# Mutations in a minibinder against ArsC

The target is the protein ArsC, or possibly one domain of it.

Target sequence: MSTATKPSVLFVCVHNAGRSQMAAAYTHHLSGGAVEVLSAGSAPADQVNPSAVEAMAEEGIDIIAETPKILTTDAVQSSDVVITMGCGDTCPIFPGKRYEDWELEDPAGKGVDSVRPIRDDIKQRVLTLLDELGVTPVSA

The site is mostly loop, bordered by strand residues and a little of one helix. It offers hydrophobic side chains, backbone groups available for hydrogen bonding, and several acidic residues. The binder is a helical protein of 71 residues.

Starting binder sequence: SEEEEEQFLVQILMINRIRSKEQLERYYEKYKEYYTEEEQEILLKFIENFSWNRVVEFFKKRGLEHYLKNQ

Structure prediction before any mutation:
């Protein structure tokens, strides 16, 4: 039976509009849905960053319908892996969870040309994460 | 155990990018109600006896000293 609990990953940045949205989208799509993914921000923006939407669309991934959301303690407690993304966020630490910090440039206020390298860095980090979780990417 | 307590502190400092006693105090005030009494005591002890040299020692012991550098 393949119903062992799916690994769950929470991505956190300040605005939940660029970095964490792109990371969550890549993790969901490259895992073929084998990873349960959430994203949140310490100070969510009103909407997903339009340059991030464009950058992800270039990869065939649609994030336009995503809504930036506030980080909650419940989201942290319910996740197996929590990844923070270079933005001075505060995240509560609970024993028994895996925590990582990804130092990534903030795409806020930047055009798509500046967002693409950030997107590409995130993709590589997601591929490494999936390998560490024992999940074979569907787009390999 | 002492090792488990150090790891708890290291994760808090690393993930939240805390570099001072004052930042650790703010973290504690924000999240203390989500911790057990034992966890609260551990954090209060580290705050009361805060030493940057001790923090560096904890990170070095775990091969994590690169998190303490400002690039």
């Amino acid at each position: 039976m393949s119903t062992a609990t799916k690994p769950s990953v929470l991505f956190v940045c300040v605005h939940n509009a660029g970095r964490s949205q792109m990371a969550a989208a890549y993790t969901h799509h490259l895992s073929g849905g084998a990873v349960e993914v959430l994203s949140a921000g310490s100070a969510p923006a009103d909407q997903v960053n339009p340059s991030a939407v464009e950058a992800m669309a270039e990869e065939g991934i649609d994030i336009i319908a995503e809504t930036p959301k506030i980080l909650t303690t419940d989201a942290v407690q319910s996740s197996d892996v929590v990844i923070t993304m270079g933005c001075g966020d505060t995240c509560p630490i609970f024993p028994g969870k895996r925590y990582e910090d990804w130092e990534l440039e903030d795409p806020a206020g930047k055009g798509v040309d500046s967002v693409r390298p950030i997107r590409d860095d995130i993709k590589q980090r997601v591929l490494t994460l999936l390998d560490e979780l024992g999940v074979t990417p569907v787009s390999a | 155990s002492e090792e488990e307590e150090e790891q708890f502190l290291v994760q808090i400092l690393m993930i939240n990018r805390i570099r001072s006693k004052e930042q650790l105090e703010r973290y504690y005030e924000k999240y203390k109600e989500y911790y057990t009494e034992e966890e609260q005591e551990i954090l209060l002890k580290f705050i009361e006896n805060f030493s940057w040299n001790r923090v560096v020692e904890f990170f070095k012991k775990r091969g994590l000293e690169h998190y303490l550098k400002n690039q």

In the starting model, the binder's first two helices meet the target loop from T90 to F94, and helix 1 also reaches the strand carrying Y99 and E100. Binder R17 forms a salt bridge with target D101. Every target residue named here is numbered 73 or higher, and lower numbers belong to the binder.

All structures and binding outcomes below are predictions, with no experimental measurement behind them. Each step mutates the running best and is compared with it.

Step 1. When E39M is introduced, the predicted complex is tighter. This helix 3 position only grazes target P95, whether it holds glutamate or methionine. An uncharged side chain may be a better neighbor for the nonpolar proline ring, although the contacts themselves do not explain the gain. E39M is carried forward.

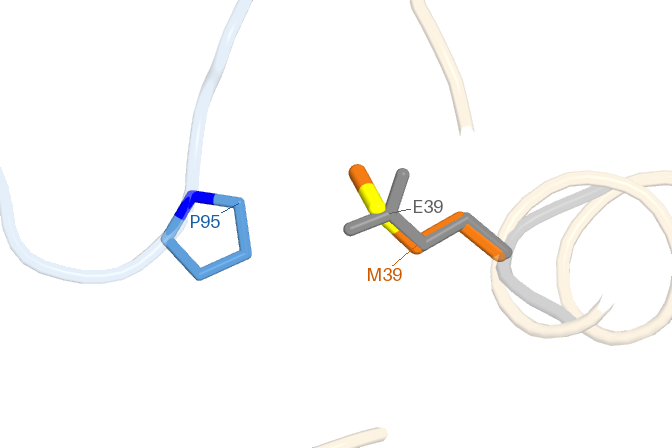
E39M beside target P95, with the old side chain in gray, the new one in orange and the target in blue. Only one of the repeated predictions is pictured each time, with dashes for its possible hydrogen bonds; the discussion ignores those that don't recur across predictions.

Step 2. Computationally, the binder carrying N16V and R26K binds far less favorably than the running best. N16, in helix 1, rests against target C91 and hydrogen-bonds to its backbone, while R26, in helix 2, has no lasting target contact. The variant cannot be placed reliably on the target. Valine's inability to form a side-chain hydrogen bond is a plausible cause, but the two mutations are not separated. Neither is kept.

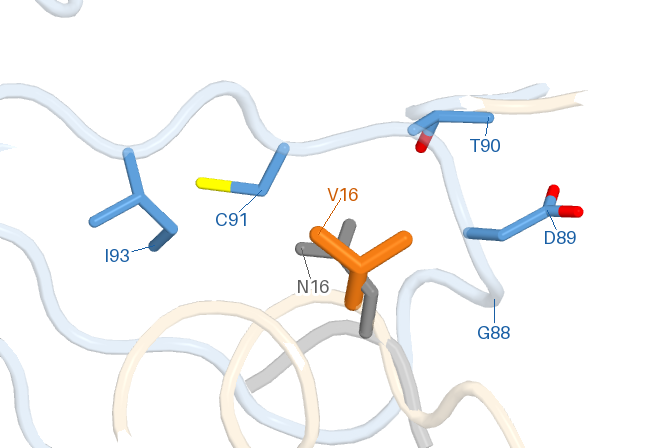
N16V, overlaid on the earlier pose, near target D89, T90 and C91.

Step 3. Checked in silico, Y34K looks like a large downgrade. The tyrosine in helix 2 lies against target T73 and F94, and with lysine there the model finds no convincing binding arrangement. A charged side chain probably suits the nonpolar face of F94 poorly. The mutation is dropped.

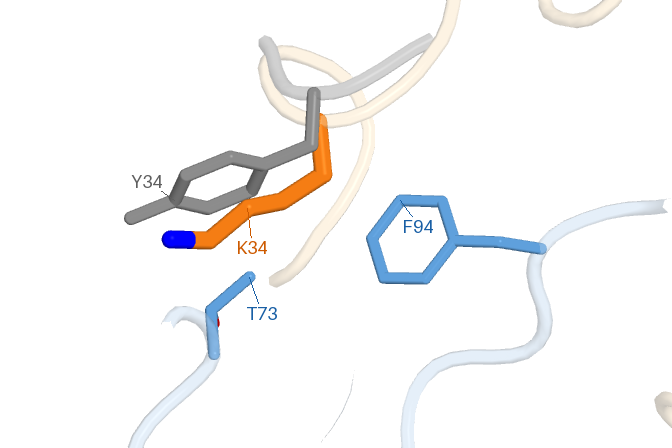
Y34K, overlaid on the earlier pose, with target T73 and F94.

Step 4. With I18A, the modelled complex is much weaker. I18 sits in the loop after helix 1 and makes no consistent target contact, yet shortening it leaves the binder's placement uncertain. Its bulk may support the binder's own fold and so position N16 and R17, an effect that interface contacts would not show. Isoleucine stays.

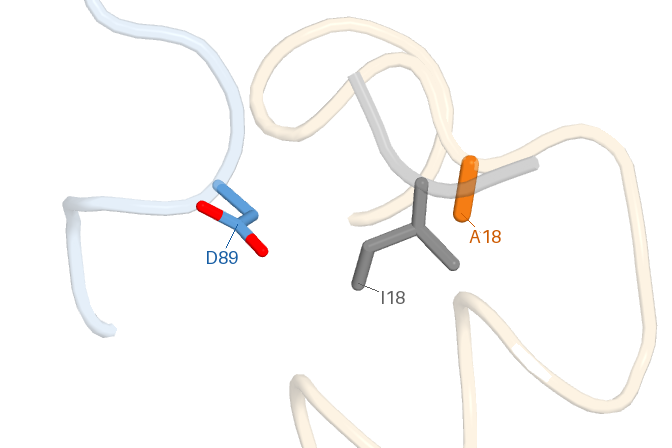
I18A with target D89.

Step 5. The binder carrying F8Y and Y31V is computed to bind less favorably than the running best. In helix 1, Y8 gains a hydrogen bond to the target I93 backbone but gives up contact with P95. In helix 2, the short V31 still touches T90 but loses the hydrogen bond to its backbone and the packing against C91 and P92. Binder Y27 shifts from P92 and I93 toward D89 and C91, and K30 gains a salt bridge with D89. The new contacts apparently do not repay the losses, and both mutations are discarded.

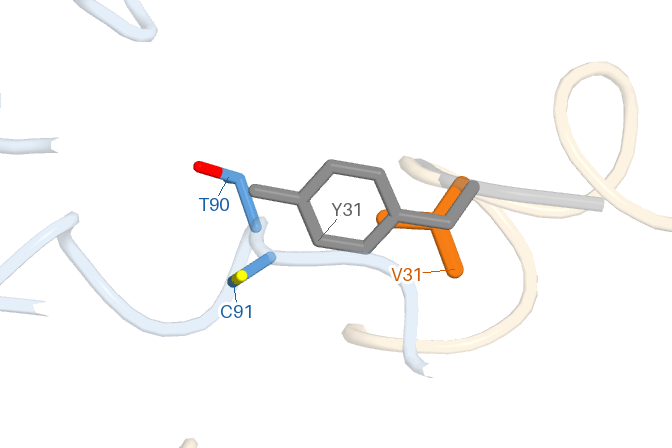
Y31V near target T90 and C91, with the old binder overlaid on the new pose.

Step 6. In silico, N16R looks like a severe setback. No trustworthy bound structure emerges once the asparagine that bonds to the target C91 backbone is replaced. This single mutation shows that position 16 is sensitive in its own right. Arginine can donate hydrogen bonds, but it is probably too long to do so this close to the target loop. N16 is retained.

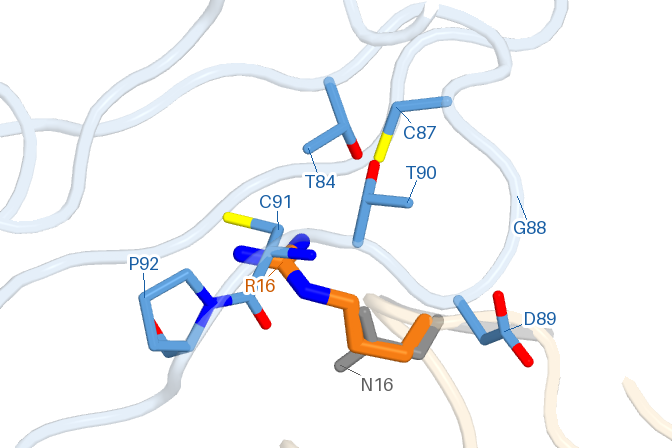
N16R, overlaid on the earlier pose, with target T84 and residues C87 to P92.

Step 7. When Y34I is introduced, the predicted complex is tighter. Isoleucine keeps the contact with target F94 and trades T73 for P92, while binder Q11 gains a hydrogen bond to the K97 backbone. Together with the lysine result, this suggests that position 34 needs a nonpolar side chain but can do without a ring. Y34I joins E39M in the running best.

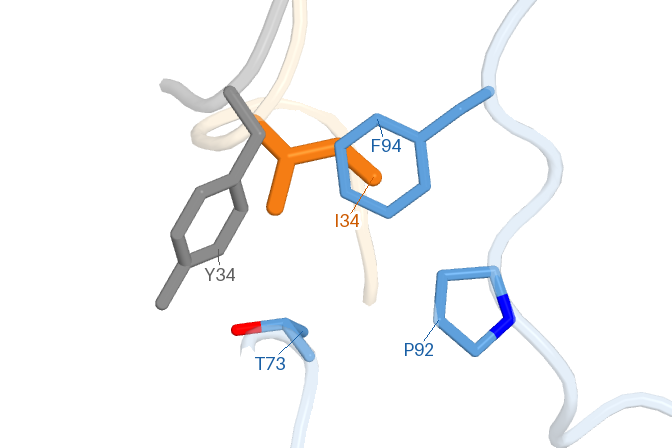
Y34I with target T73, P92 and F94.

Step 8. Computationally, the binder carrying S1G and F58M binds more favorably than the running best. Neither the N-terminal residue nor position 58, in helix 4, holds a stable contact with the target before or after. The interface therefore offers no explanation, and neither mutation can be credited alone. Both are carried forward.

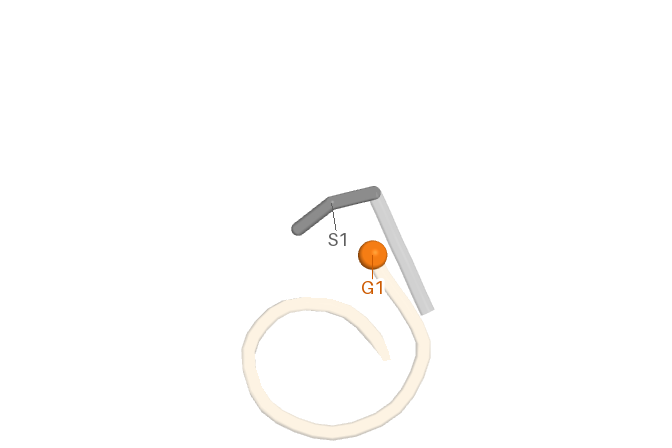
S1G, with no target residue close enough to be drawn.

Step 9. Checked in silico, Q11I looks like a wash. This helix 1 position keeps its contact with target I93, loses the hydrogen bond to the K97 backbone and gains packing against Y99. The added nonpolar contact may offset the lost bond. The running best keeps Q11.

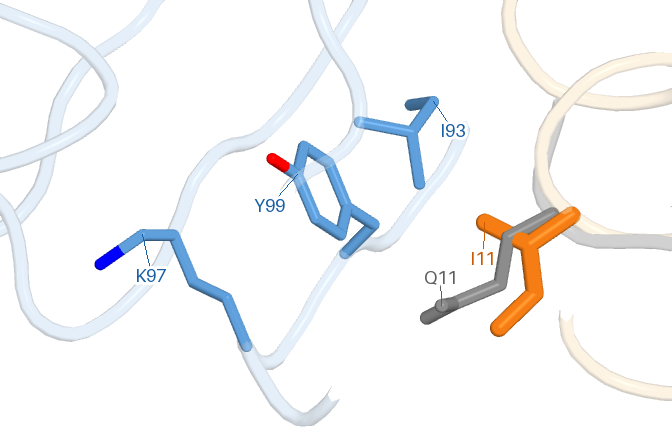
Q11I with target I93, K97 and Y99.

Step 10. With N16M and Y31K together, the modelled complex is much weaker. In the running best, N16 hydrogen-bonds to the backbone of target T90 and C91, while Y31 bonds to the T90 backbone and covers T90 through P92. The variant has no dependable bound position. Methionine lacks the amide and lysine lacks the ring, so either or both could loosen the hold on this loop. Neither is kept.

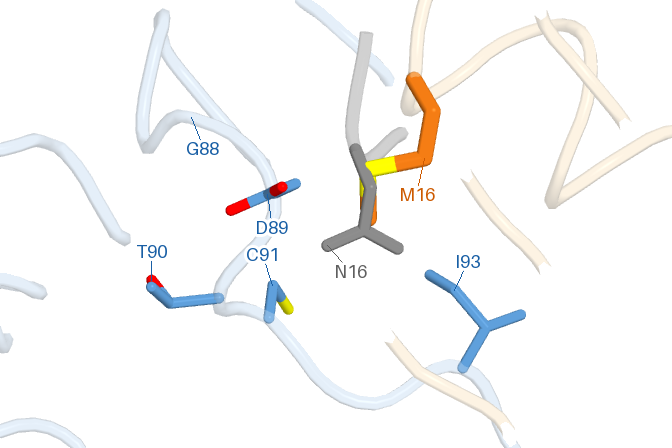
N16M near target D89, T90 and C91.

Step 11. The binder carrying I15F and I34V is computed to bind far less favorably than the running best. I15, in helix 1, bridges loop and strands by touching target T84, C91, I93, Y99, E100 and D101. Phenylalanine loses T84 and C91, whereas V34 still meets F94. Binder Q11 also loses its bond to K97, and N16 its packing on C91, although R17 and Y27 pick up contacts. A poor fit of the larger ring is the likelier cause, but I34V may contribute. Both are dropped.

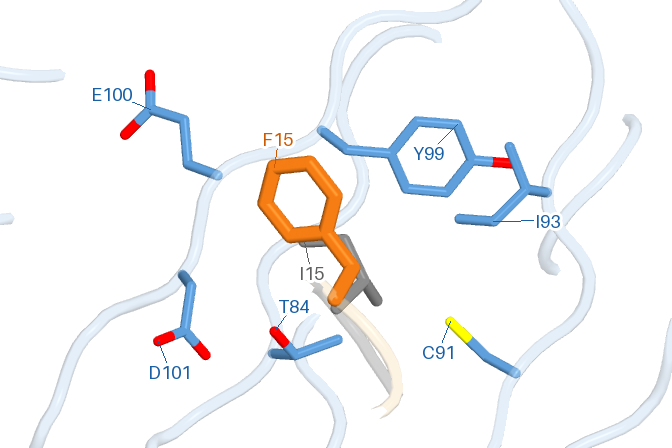
I15F among target T84, C91, I93, Y99, E100 and D101.

Step 12. In silico, F8I looks like a large downgrade. Isoleucine touches target I93 and P95, as phenylalanine does, so the local contacts do not account for the result. The losses appear elsewhere: binder Q11 no longer bonds to K97, M39 leaves P95, and Y67, in helix 5, stops packing against D101. The branched side chain may shift how the binder sits. F8 stays.

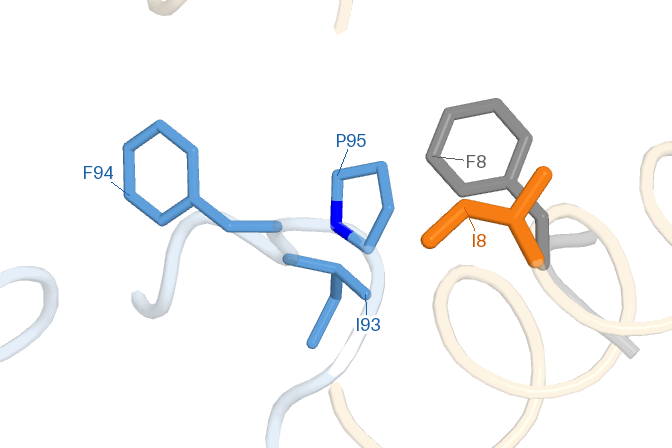
F8I with target I93, F94 and P95.

Step 13. When Y35M is introduced, the predicted complex is weaker. From the loop after helix 2, Y35 hydrogen-bonds to the target I93 backbone. Methionine has no hydroxyl and makes no persistent target contact. The missing bond probably outweighs a new contact between binder K30 and target T90. Tyrosine is retained.

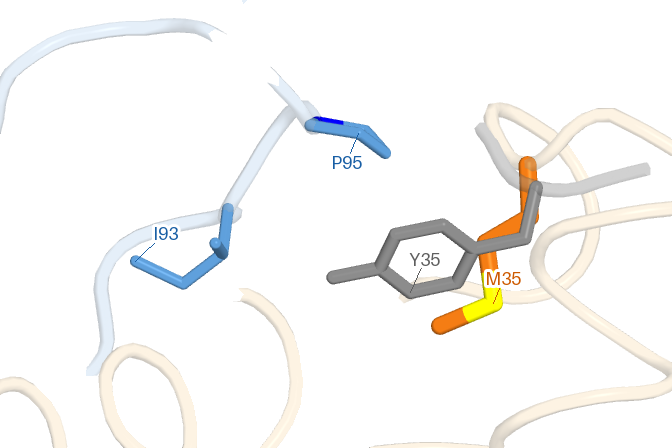
Y35M with target I93 and P95.

Step 14. Computationally, the binder carrying Q11D and Y31F binds less favorably than the running best. F31 preserves the packing on target T90 through P92 but, lacking a hydroxyl, loses the bond to the T90 backbone. D11 gives up I93 and the K97 bond and touches Y99, as binder M14 now does too. Packing of N16 on C91 and of Y67 on E103 also disappears. The lost hydrogen bonds or the new charge could be responsible, and the pair is set aside.

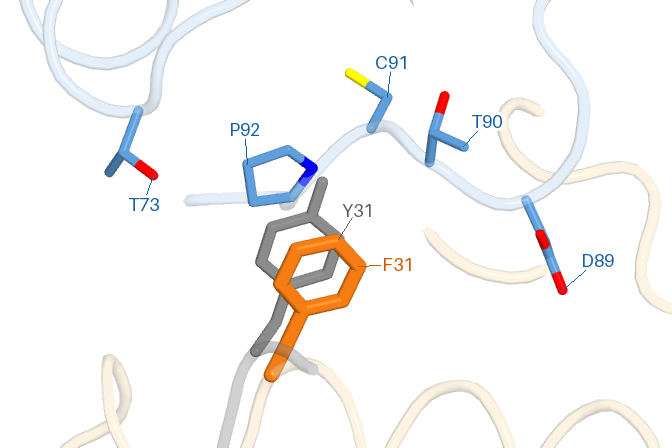
Y31F near target T90, C91 and P92.

Step 15. Checked in silico, K30M seems to make little difference. The lysine in helix 2 only brushes target T90, and methionine settles against it more fully. That extra contact appears to be worth little, so the running best is unchanged.

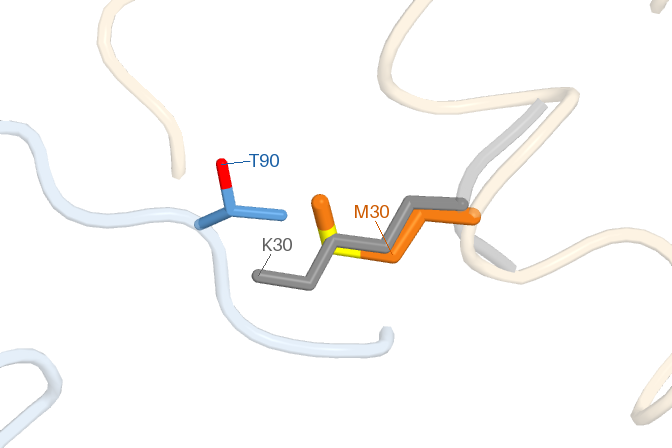
K30M with target T90.

Step 16. With F8P, the modelled complex is about as tight as before. Proline keeps target P95 but loses I93, and binder Y67 loses its packing on D101 and E103. Position 8 thus does not strictly need an aromatic ring, and lost bulk alone cannot explain the F8I result. Proline often disturbs helices, and the contacts do not reveal why it is tolerated here. F8 remains.

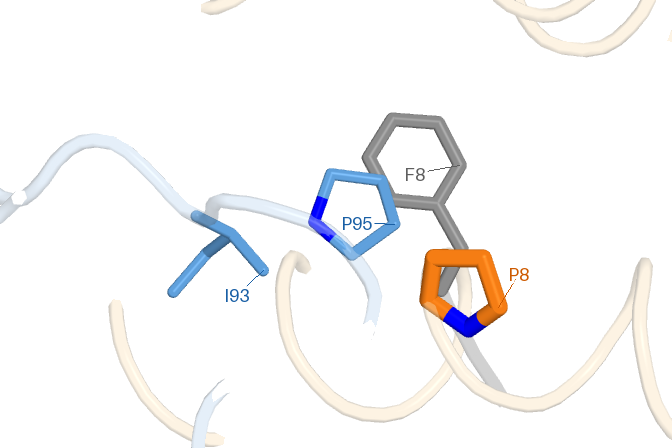
F8P with target I93 and P95.

Step 17. The binder carrying I12W is computed to bind far less favorably than the running best. Both side chains reach target I93 from helix 1, but with tryptophan present, binder Q11 loses its packing on I93 and Y67 its packing on D101. The bulky indole may crowd the space around I93 and displace the helix. The mutation is dropped.

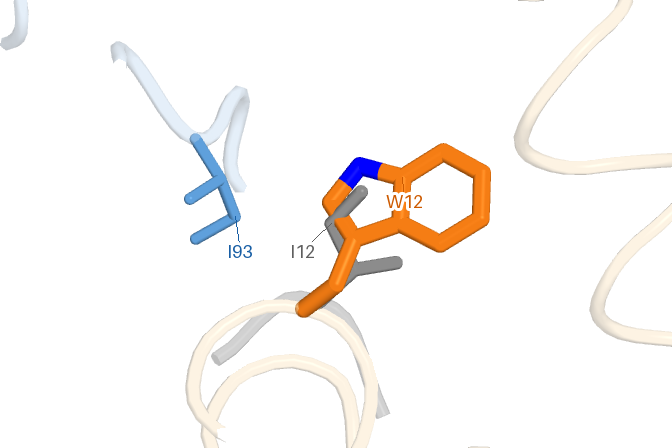
I12W with target I93.

The overall best is the design from step 8, which carries S1G, Y34I, E39M and F58M. It is predicted to bind far better than the start, and its interface is modelled with confidence.

Final binder sequence: GEEEEEQFLVQILMINRIRSKEQLERYYEKYKEIYTEEMQEILLKFIENFSWNRVVEMFKKRGLEHYLKNQ

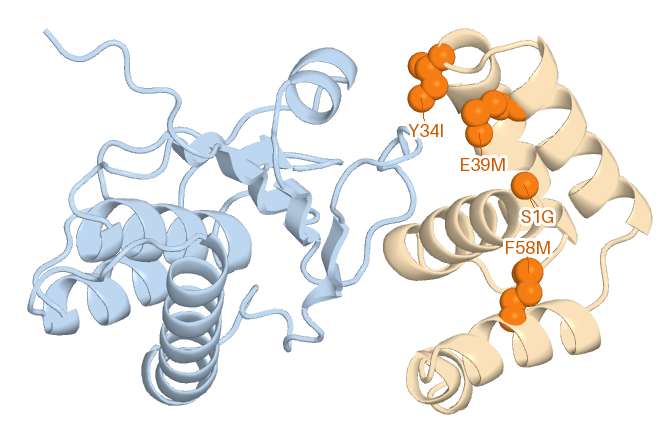
The final complex, with the target in pale blue, the binder in pale orange and side chains that differ from the start as orange spheres.

Against this target, the predictions favor a binder that hydrogen-bonds to the backbone of the T90 to I93 loop and surrounds it with closely fitting nonpolar side chains. Binder N16 and Y31 supply the bonds at T90 and C91, and Y27 and Y35 supply those at I93. Single mutations support a short amide at 16 and tyrosine at 35, while the case for Y31 rests on paired mutations. For packing, the models favor isoleucine at 12 against I93, at 34 against F94 and, less certainly, at 15 between loop and strands, with methionine at 39 beside P95. Binder R17 and Y67 engage target D101, though neither is varied.

Positions 11 and 30 each accept a nonpolar replacement, and position 8 accepts phenylalanine or proline but not isoleucine. The predictions argue against lysine at 34, a long charged side chain at 16, a large ring at 12 and probably at 15, and trimming I18, which matters even without a steady hold on the target.